# Reading a nanobody interface on a bacterial DUF488 protein

A helical tyrosine, neighboured by tryptophans, leucines and polar side chains, marks this site on the target, a bacterial DUF488 domain-containing protein. The binder is a nanobody whose three loops, CDR1, CDR2 and CDR3, all reach the site. Every structure and every effect on binding here is a computed prediction, not a measurement.

Target sequence: MLYTASFYHPDHWVGTAYRISRAHPRGQRTNWETQPFLYPSRQLLTEYRDGDVDFAGLTERYREELRTNYNWEADFQDWLNSLKPDEDYTLLCFEPEGEPCHRRVAAAWLLETLPELKLGQMR

Starting nanobody: QVQLVESGGGLVQPGGSLRLSCAASGFRLFVYPMTWVRQAPGKGPEWIATIILFNEKYYADSTKGRFTISRDNAKNTLYLQMTSLKPEDTALYYCARLLGLRNSPLEFAYRGPGTQVTVSS

Computed backbone of the complex, before any changes:
């Protein structure tokens, strides 16, 4: 199943945890894998932080970044193929539970891409 | 071990129809860009159609409207539905997993041995 969670609620992490933020949380390490193909670009994050794009705009642009990574990066295709339908995965980033975060956009995109994956819980 | 095995070729009259199948093993077909290519005797390879993520489909002008690419994720099988067949469609047809979408649609990571289609009276 596919989950999303905050770094700050490790009791909500299920199965293999992937960090999908560029920044590394202080005081937590080695408890996750990284997936750089799911990082939003530095430019998009800067525009969002500066208020040049809202979360709806971030969502649209981030989905296009994911499509571009799929189209150009064989390693991303291979990683998608490695995701097993009978295993659990959690996407991690900083935002508190319930707050807007790209981890939910990434999870929705993965569920669309891999129809055999089931939604666990988005936190 | 990646394998691609085509079937469904044969002899057909002009105006006829065929459905080609490409059974994939060793990988999940729907994750990767998949393509159909044909090669007639004494000619170079010709790209026919590509299917990618989200069932986005692309066709060569020569067969657009007559040929349809599709896949069945449960069977891990790629298809080419061919209609209104012409003698010039006579070729070896094969499926391939593309090297990448930035590359030519004739640059393959893997291909099958192909299935012969012959359109003749």

Residues are numbered sequentially along each chain, not by an antibody scheme. Each step makes one mutation in the parent, the best design so far, and is compared with it.

## The CDR1 and CDR3 loops

What happens when V31N puts an amide in CDR1? The modelled interface deteriorates. The parent's Val31 rests against the target's Gln77, Leu80 and Asn81, and its backbone hydrogen-bonds to target Tyr70. The asparagine variant cannot be placed reliably, but a polar group probably suits the space beside Leu80 poorly. Valine stays.

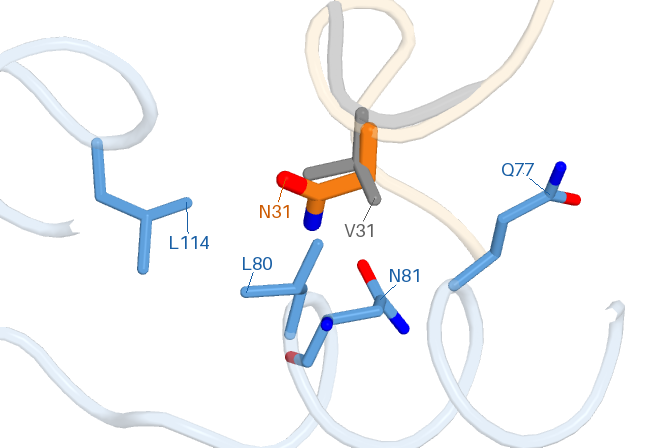
V31N overlaid on the parent's pose near Gln77, Leu80 and Asn81, with the old side chain gray, the new one orange and target residues blue. Each close-up shows one of several predicted models, with close polar atoms joined by dashes; the description keeps to bonds found in a majority of the models.

How does G100S, in CDR3, fare? It improves the modelled interface and becomes part of the parent. Glycine has no consistent contact, and serine only grazes the target's Asn71 and Trp72. Such light contact explains little, though replacing a flexible glycine may steady the loop.

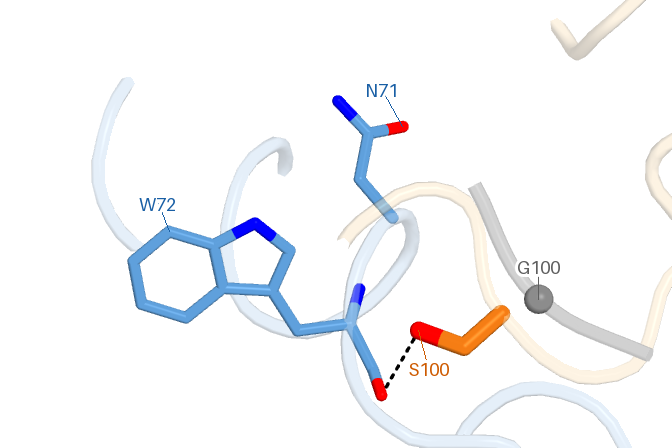
G100S beside the target's Asn71 and Trp72.

What does serine do in CDR1, as V31S? The modelled interface deteriorates sharply, and the mutation is dropped. No dependable binding arrangement is predicted. Serine is smaller and more polar than valine, so it presumably gives up the fit against target Gln77, Leu80 and Asn81.

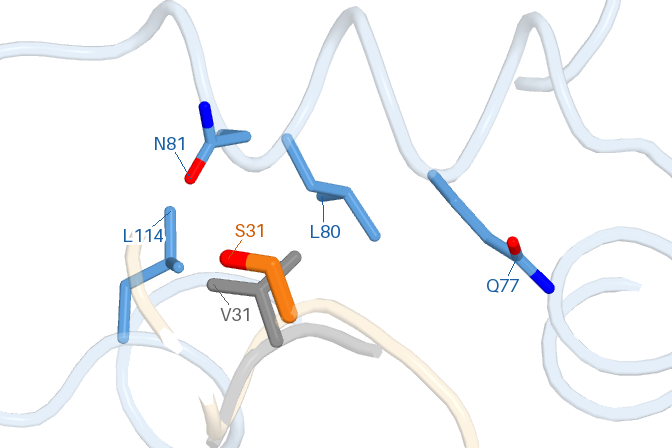
V31S with target Gln77, Leu80, Asn81 and Leu114.

What follows from R28H, earlier in the same loop? A large deterioration of the modelled interface follows. The binder's Arg28 hydrogen-bonds to the target backbone at Leu80, Asn81 and Leu83 and forms a salt bridge with target Glu116. Histidine, shorter and mostly neutral, seems unable to do both jobs, and the variant's placement is uncertain.

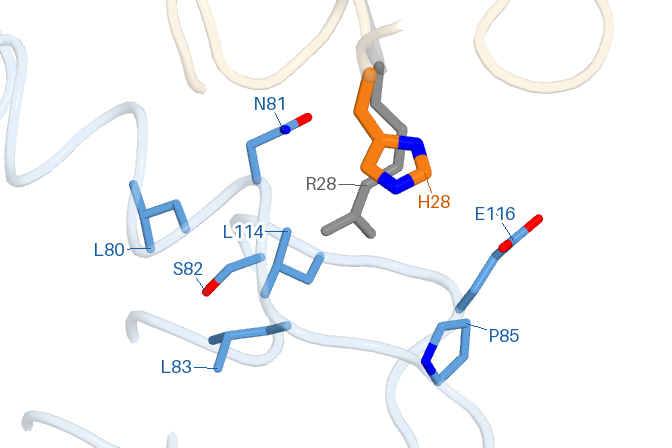
R28H among target Leu80, Asn81, Leu83 and Glu116.

And a larger ring there, with R28W? Again the modelled interface deteriorates badly, so Arg28 remains. The prediction settles on no clear pose. Tryptophan has bulk but lacks arginine's charge and fan of hydrogen-bond donors, which the target's backbone carbonyls and Glu116 probably require.

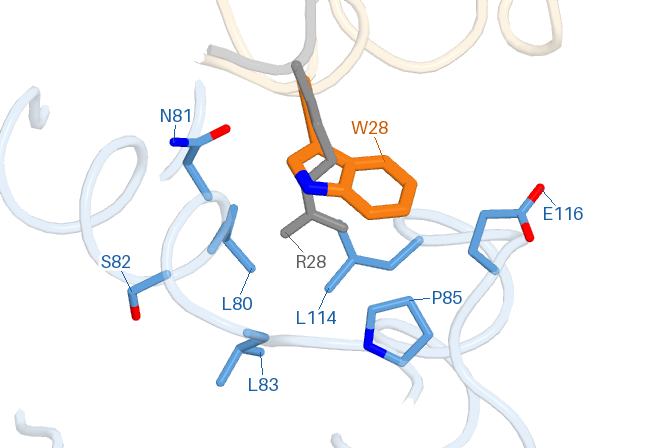
R28W among target Leu80, Asn81, Leu83 and Glu116.

## Around the target's Tyr70 and Gln77

Where does L53F, in CDR2, lead? The modelled interface deteriorates greatly, and leucine is kept. The binder's Leu53 nestles among target Tyr70, Trp109 and Thr113. Phenylalanine is also nonpolar, yet gives no trustworthy pose, which suggests that shape matters here as well as greasiness.

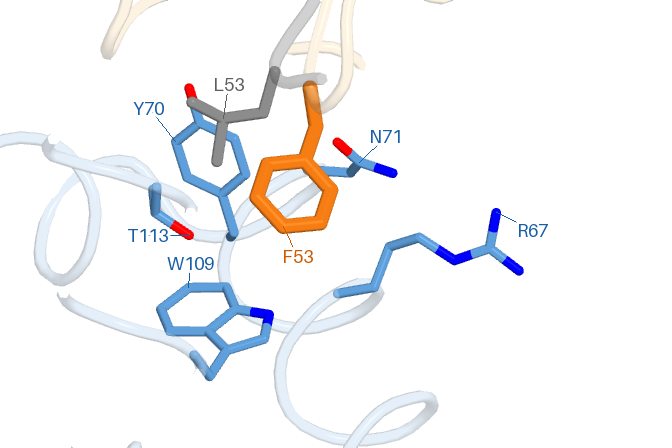
L53F facing target Tyr70, Trp109 and Thr113.

What comes of replacing the CDR1 proline through P33L? This step improves the modelled interface, and Leu33 joins Ser100 in the parent. Leucine touches target Tyr70 and Gln77, just as proline does. Elsewhere, the backbone of binder Leu53 gains a hydrogen bond to Tyr70, and Ser100 settles against target Trp72. Removing the rigid ring may let the loops seat more closely.

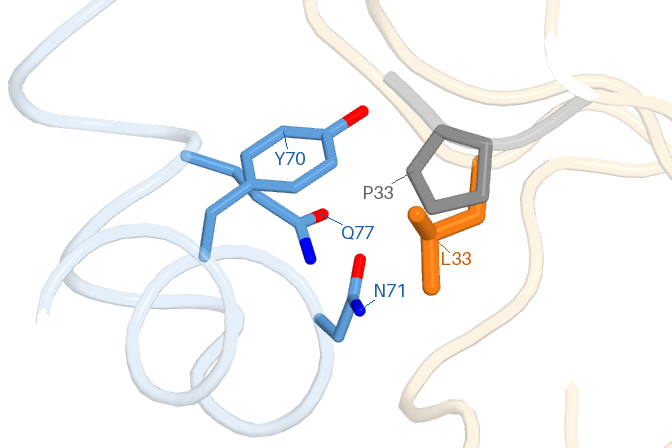
P33L next to target Tyr70, Asn71 and Gln77.

How does a positive charge next door, Y32K, play out? The modelled interface deteriorates steeply. The parent's Tyr32 lies along target Gln77, Asp78 and Asn81 and hydrogen-bonds to Asp78. Lysine makes a salt bridge to Asp78 and still touches Asn81, while binder Arg97 and Leu99 gain contacts. However, binder Arg28 loses a hydrogen bond to Asn81, and Val31 parts from Gln77. The charge pair apparently cannot replace the ring's broad surface, so tyrosine stays.

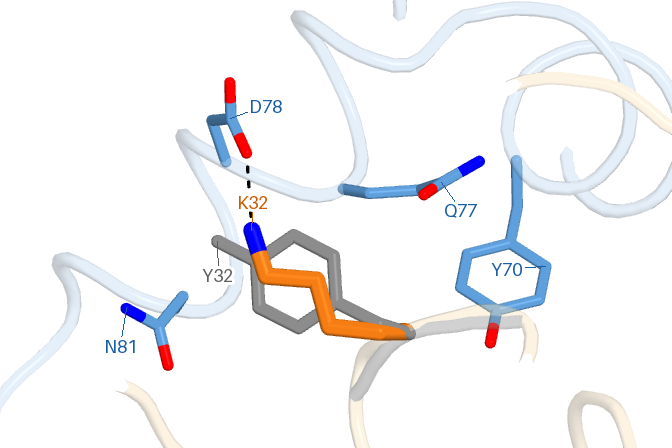
Y32K with target Gln77, Asp78 and Asn81.

What does one extra carbon do in V31I? The modelled interface is essentially unchanged, and the parent keeps valine. Isoleucine preserves valine's contacts and also reaches target Leu114, while binder Ile52 meets target Tyr70. The site seems to accept either branched, nonpolar side chain, with no evident reward for the added contacts.

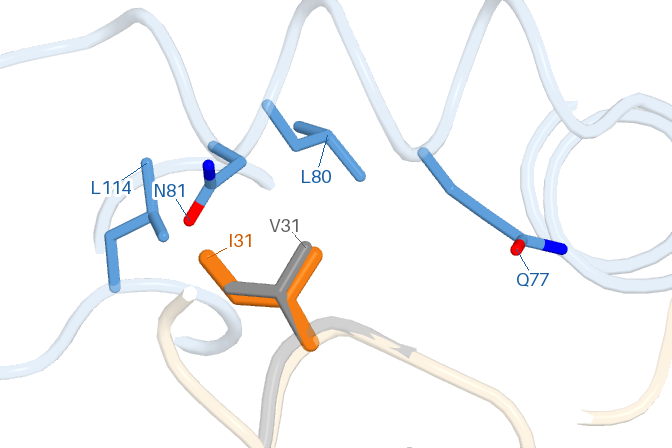
V31I beside target Gln77, Leu80, Asn81 and Leu114.

## The CDR3 edge and the nonpolar patches

What is the effect of R102I in CDR3? It makes the modelled interface deteriorate severely and is set aside. In this parent, Arg102 leans on target Trp72 and forms a salt bridge with target Glu73. Isoleucine keeps only the tryptophan contact, and binder Tyr32 loses its packing against target Asp78. The missing positive charge is a plausible cause.

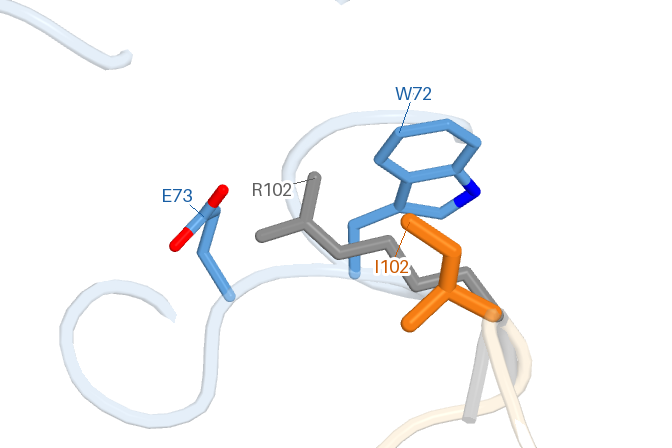
R102I near target Trp72 and Glu73.

How about L101F, one residue earlier? Here the modelled interface deteriorates markedly, so leucine remains. Both residues lie against target Asn71 and share a backbone-to-backbone hydrogen bond with it. The difference appears next door, where binder Ser100 loses the hydrogen bond it makes in the parent to the backbone of target Trp72. The ring may nudge the loop out of position.

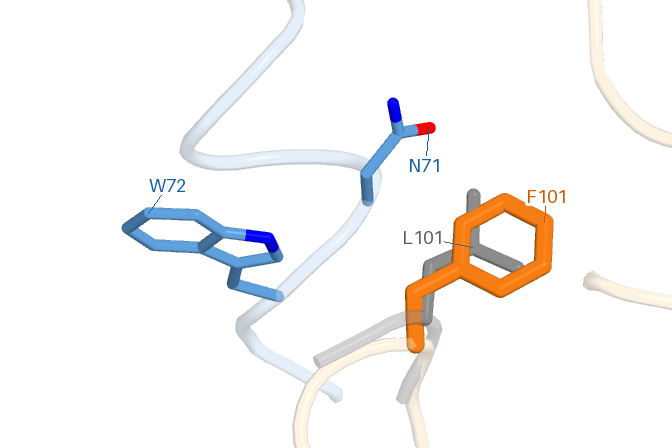
L101F near target Asn71 and Trp72.

What happens when L53D brings an acid into CDR2? The modelled interface deteriorates heavily. The parent's Leu53 covers target Tyr70, Trp109 and Thr113, whereas the variant has no reliable placement and is discarded. Burying a carboxylate on this largely nonpolar patch would probably strip away its water without supplying a partner charge.

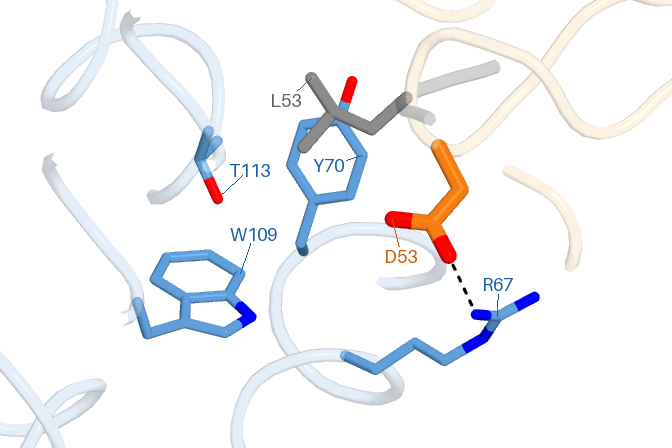
L53D with target Arg67, Tyr70, Trp109 and Thr113.

How does an unbranched chain behave in CDR1, as V31M? The result is a strong deterioration of the modelled interface. Methionine keeps the backbone bond to target Tyr70 and reaches Leu114, but loses Gln77. Binder Phe30 also leaves Leu114, and binder Leu53 loses its backbone bond to Tyr70. Valine stays, since the longer chain fares so poorly, perhaps by displacing its neighbours.

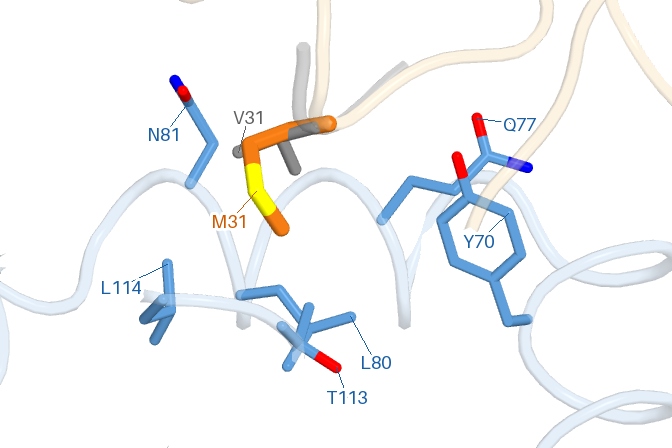
V31M amid target Tyr70, Gln77, Leu80, Asn81 and Leu114.

What about L53Y, which offers a ring with a hydroxyl? The modelled interface deteriorates sharply, leaving the parent as it is. Without a credible pose, the new contacts are unknown. As with phenylalanine, a flat ring may fit poorly where leucine sits among target Tyr70, Trp109 and Thr113.

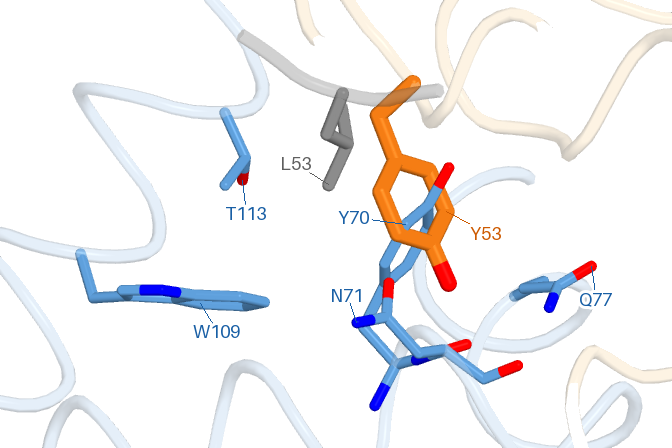
L53Y overlaid on the parent's pose by target Tyr70, Trp109 and Thr113.

## The three loops along the target's helices

What does L99K change in CDR3? The modelled interface improves, and Lys99 is carried forward. Leucine only brushes target Ala74 and Gln77; lysine brushes these and Trp72, while binder Ile52 gains contact with target Tyr70. No salt bridge appears, and the contacts leave the gain largely unexplained. Lysine may simply suit a peripheral position better.

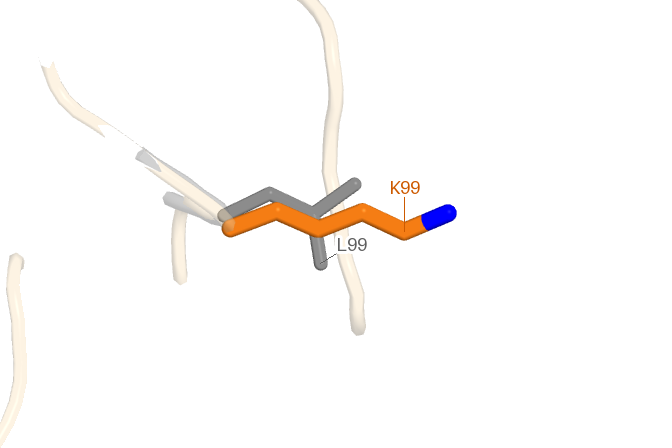
L99K, with no target residue close enough to be drawn.

How does Y32T, a smaller hydroxyl side chain in CDR1, compare? The modelled interface deteriorates, and tyrosine is retained. Threonine gives up the contacts with target Gln77, Asp78 and Asn81. Its backbone bonds to target Tyr70, while binder Val31 loses its own bond there and its contact with Gln77. Binder Ile52 also leaves Tyr70. A new hydrogen bond from binder Arg97 to Gln77 seems too little to offset the missing ring.

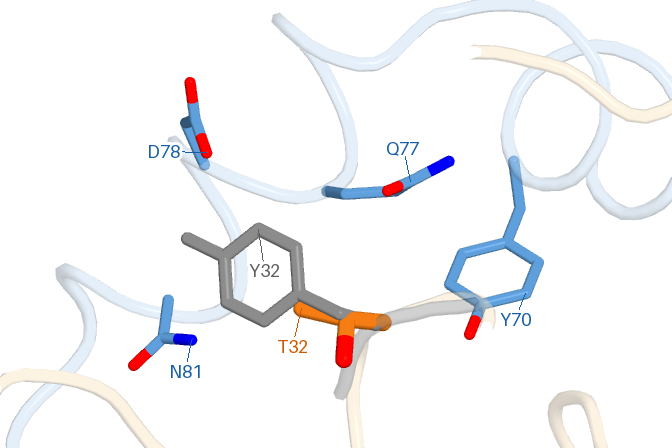
Y32T with target Tyr70, Gln77, Asp78 and Asn81.

What does the largest side chain do in CDR2, as L53W? The modelled interface deteriorates by a wide margin, so leucine stays. In this parent Leu53 touches target Tyr70 and Thr113. Tryptophan adds Arg67, Trp109 and a hydrogen bond to Thr113, but loses the backbone bond to Tyr70. Binder Ile52 and Phe54 lose contact with Tyr70 and Thr113, respectively, suggesting that the bulk props the loop away.

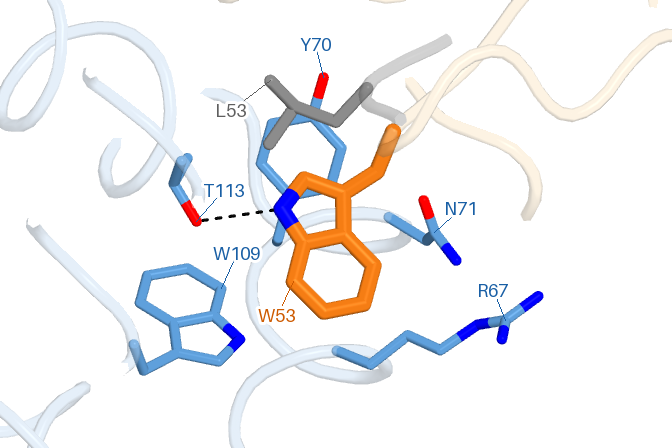
L53W against target Arg67, Tyr70, Trp109 and Thr113.

And what of L33D in CDR1? With it the modelled interface deteriorates drastically, and it is not kept. The parent's Leu33 lies against target Tyr70 and Gln77, while the variant cannot be positioned with confidence. Proline and leucine both offer nonpolar surface here, so the cost of burying a charge is a likely reason.

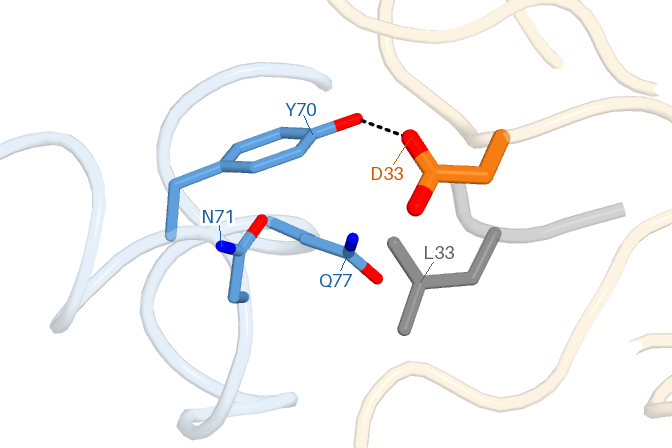
L33D next to target Tyr70, Asn71 and Gln77.

## The whole interface

Which design comes out best? It carries P33L, L99K and G100S. Its modelled interface is greatly improved over the start and is predicted with moderate confidence.

Final nanobody: QVQLVESGGGLVQPGGSLRLSCAASGFRLFVYLMTWVRQAPGKGPEWIATIILFNEKYYADSTKGRFTISRDNAKNTLYLQMTSLKPEDTALYYCARLKSLRNSPLEFAYRGPGTQVTVSS

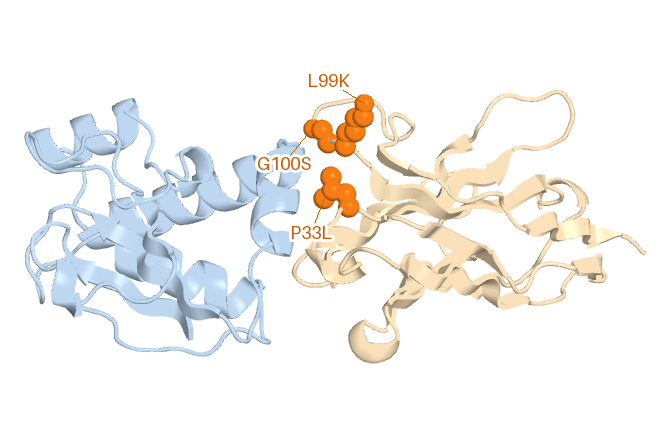
The final complex, with the target pale blue, the binder pale orange and the side chains from P33L, L99K and G100S as orange spheres.

What, then, does this target want from a binder? In CDR1, the predictions favor arginine at 28, to meet the target's backbone and Glu116, and a compact, branched valine or isoleucine at 31. They favor tyrosine at 32, across target Gln77, Asp78 and Asn81. Around target Tyr70, they prefer leucine at both 33 and 53, with backbone hydrogen bonds from binder positions 31 and 53.

In CDR3, the predictions favor lysine at 99, serine at 100, leucine at 101 against target Asn71, and arginine at 102 against target Trp72, although that arginine's salt bridge is absent from the final model.

They argue against small polar residues or methionine at 31, acids at 33 or 53, aromatic rings at 28, 53 or 101, and removing the ring at 32. A side chain that gains contacts while costing its neighbours theirs tends to be a poor trade in these models.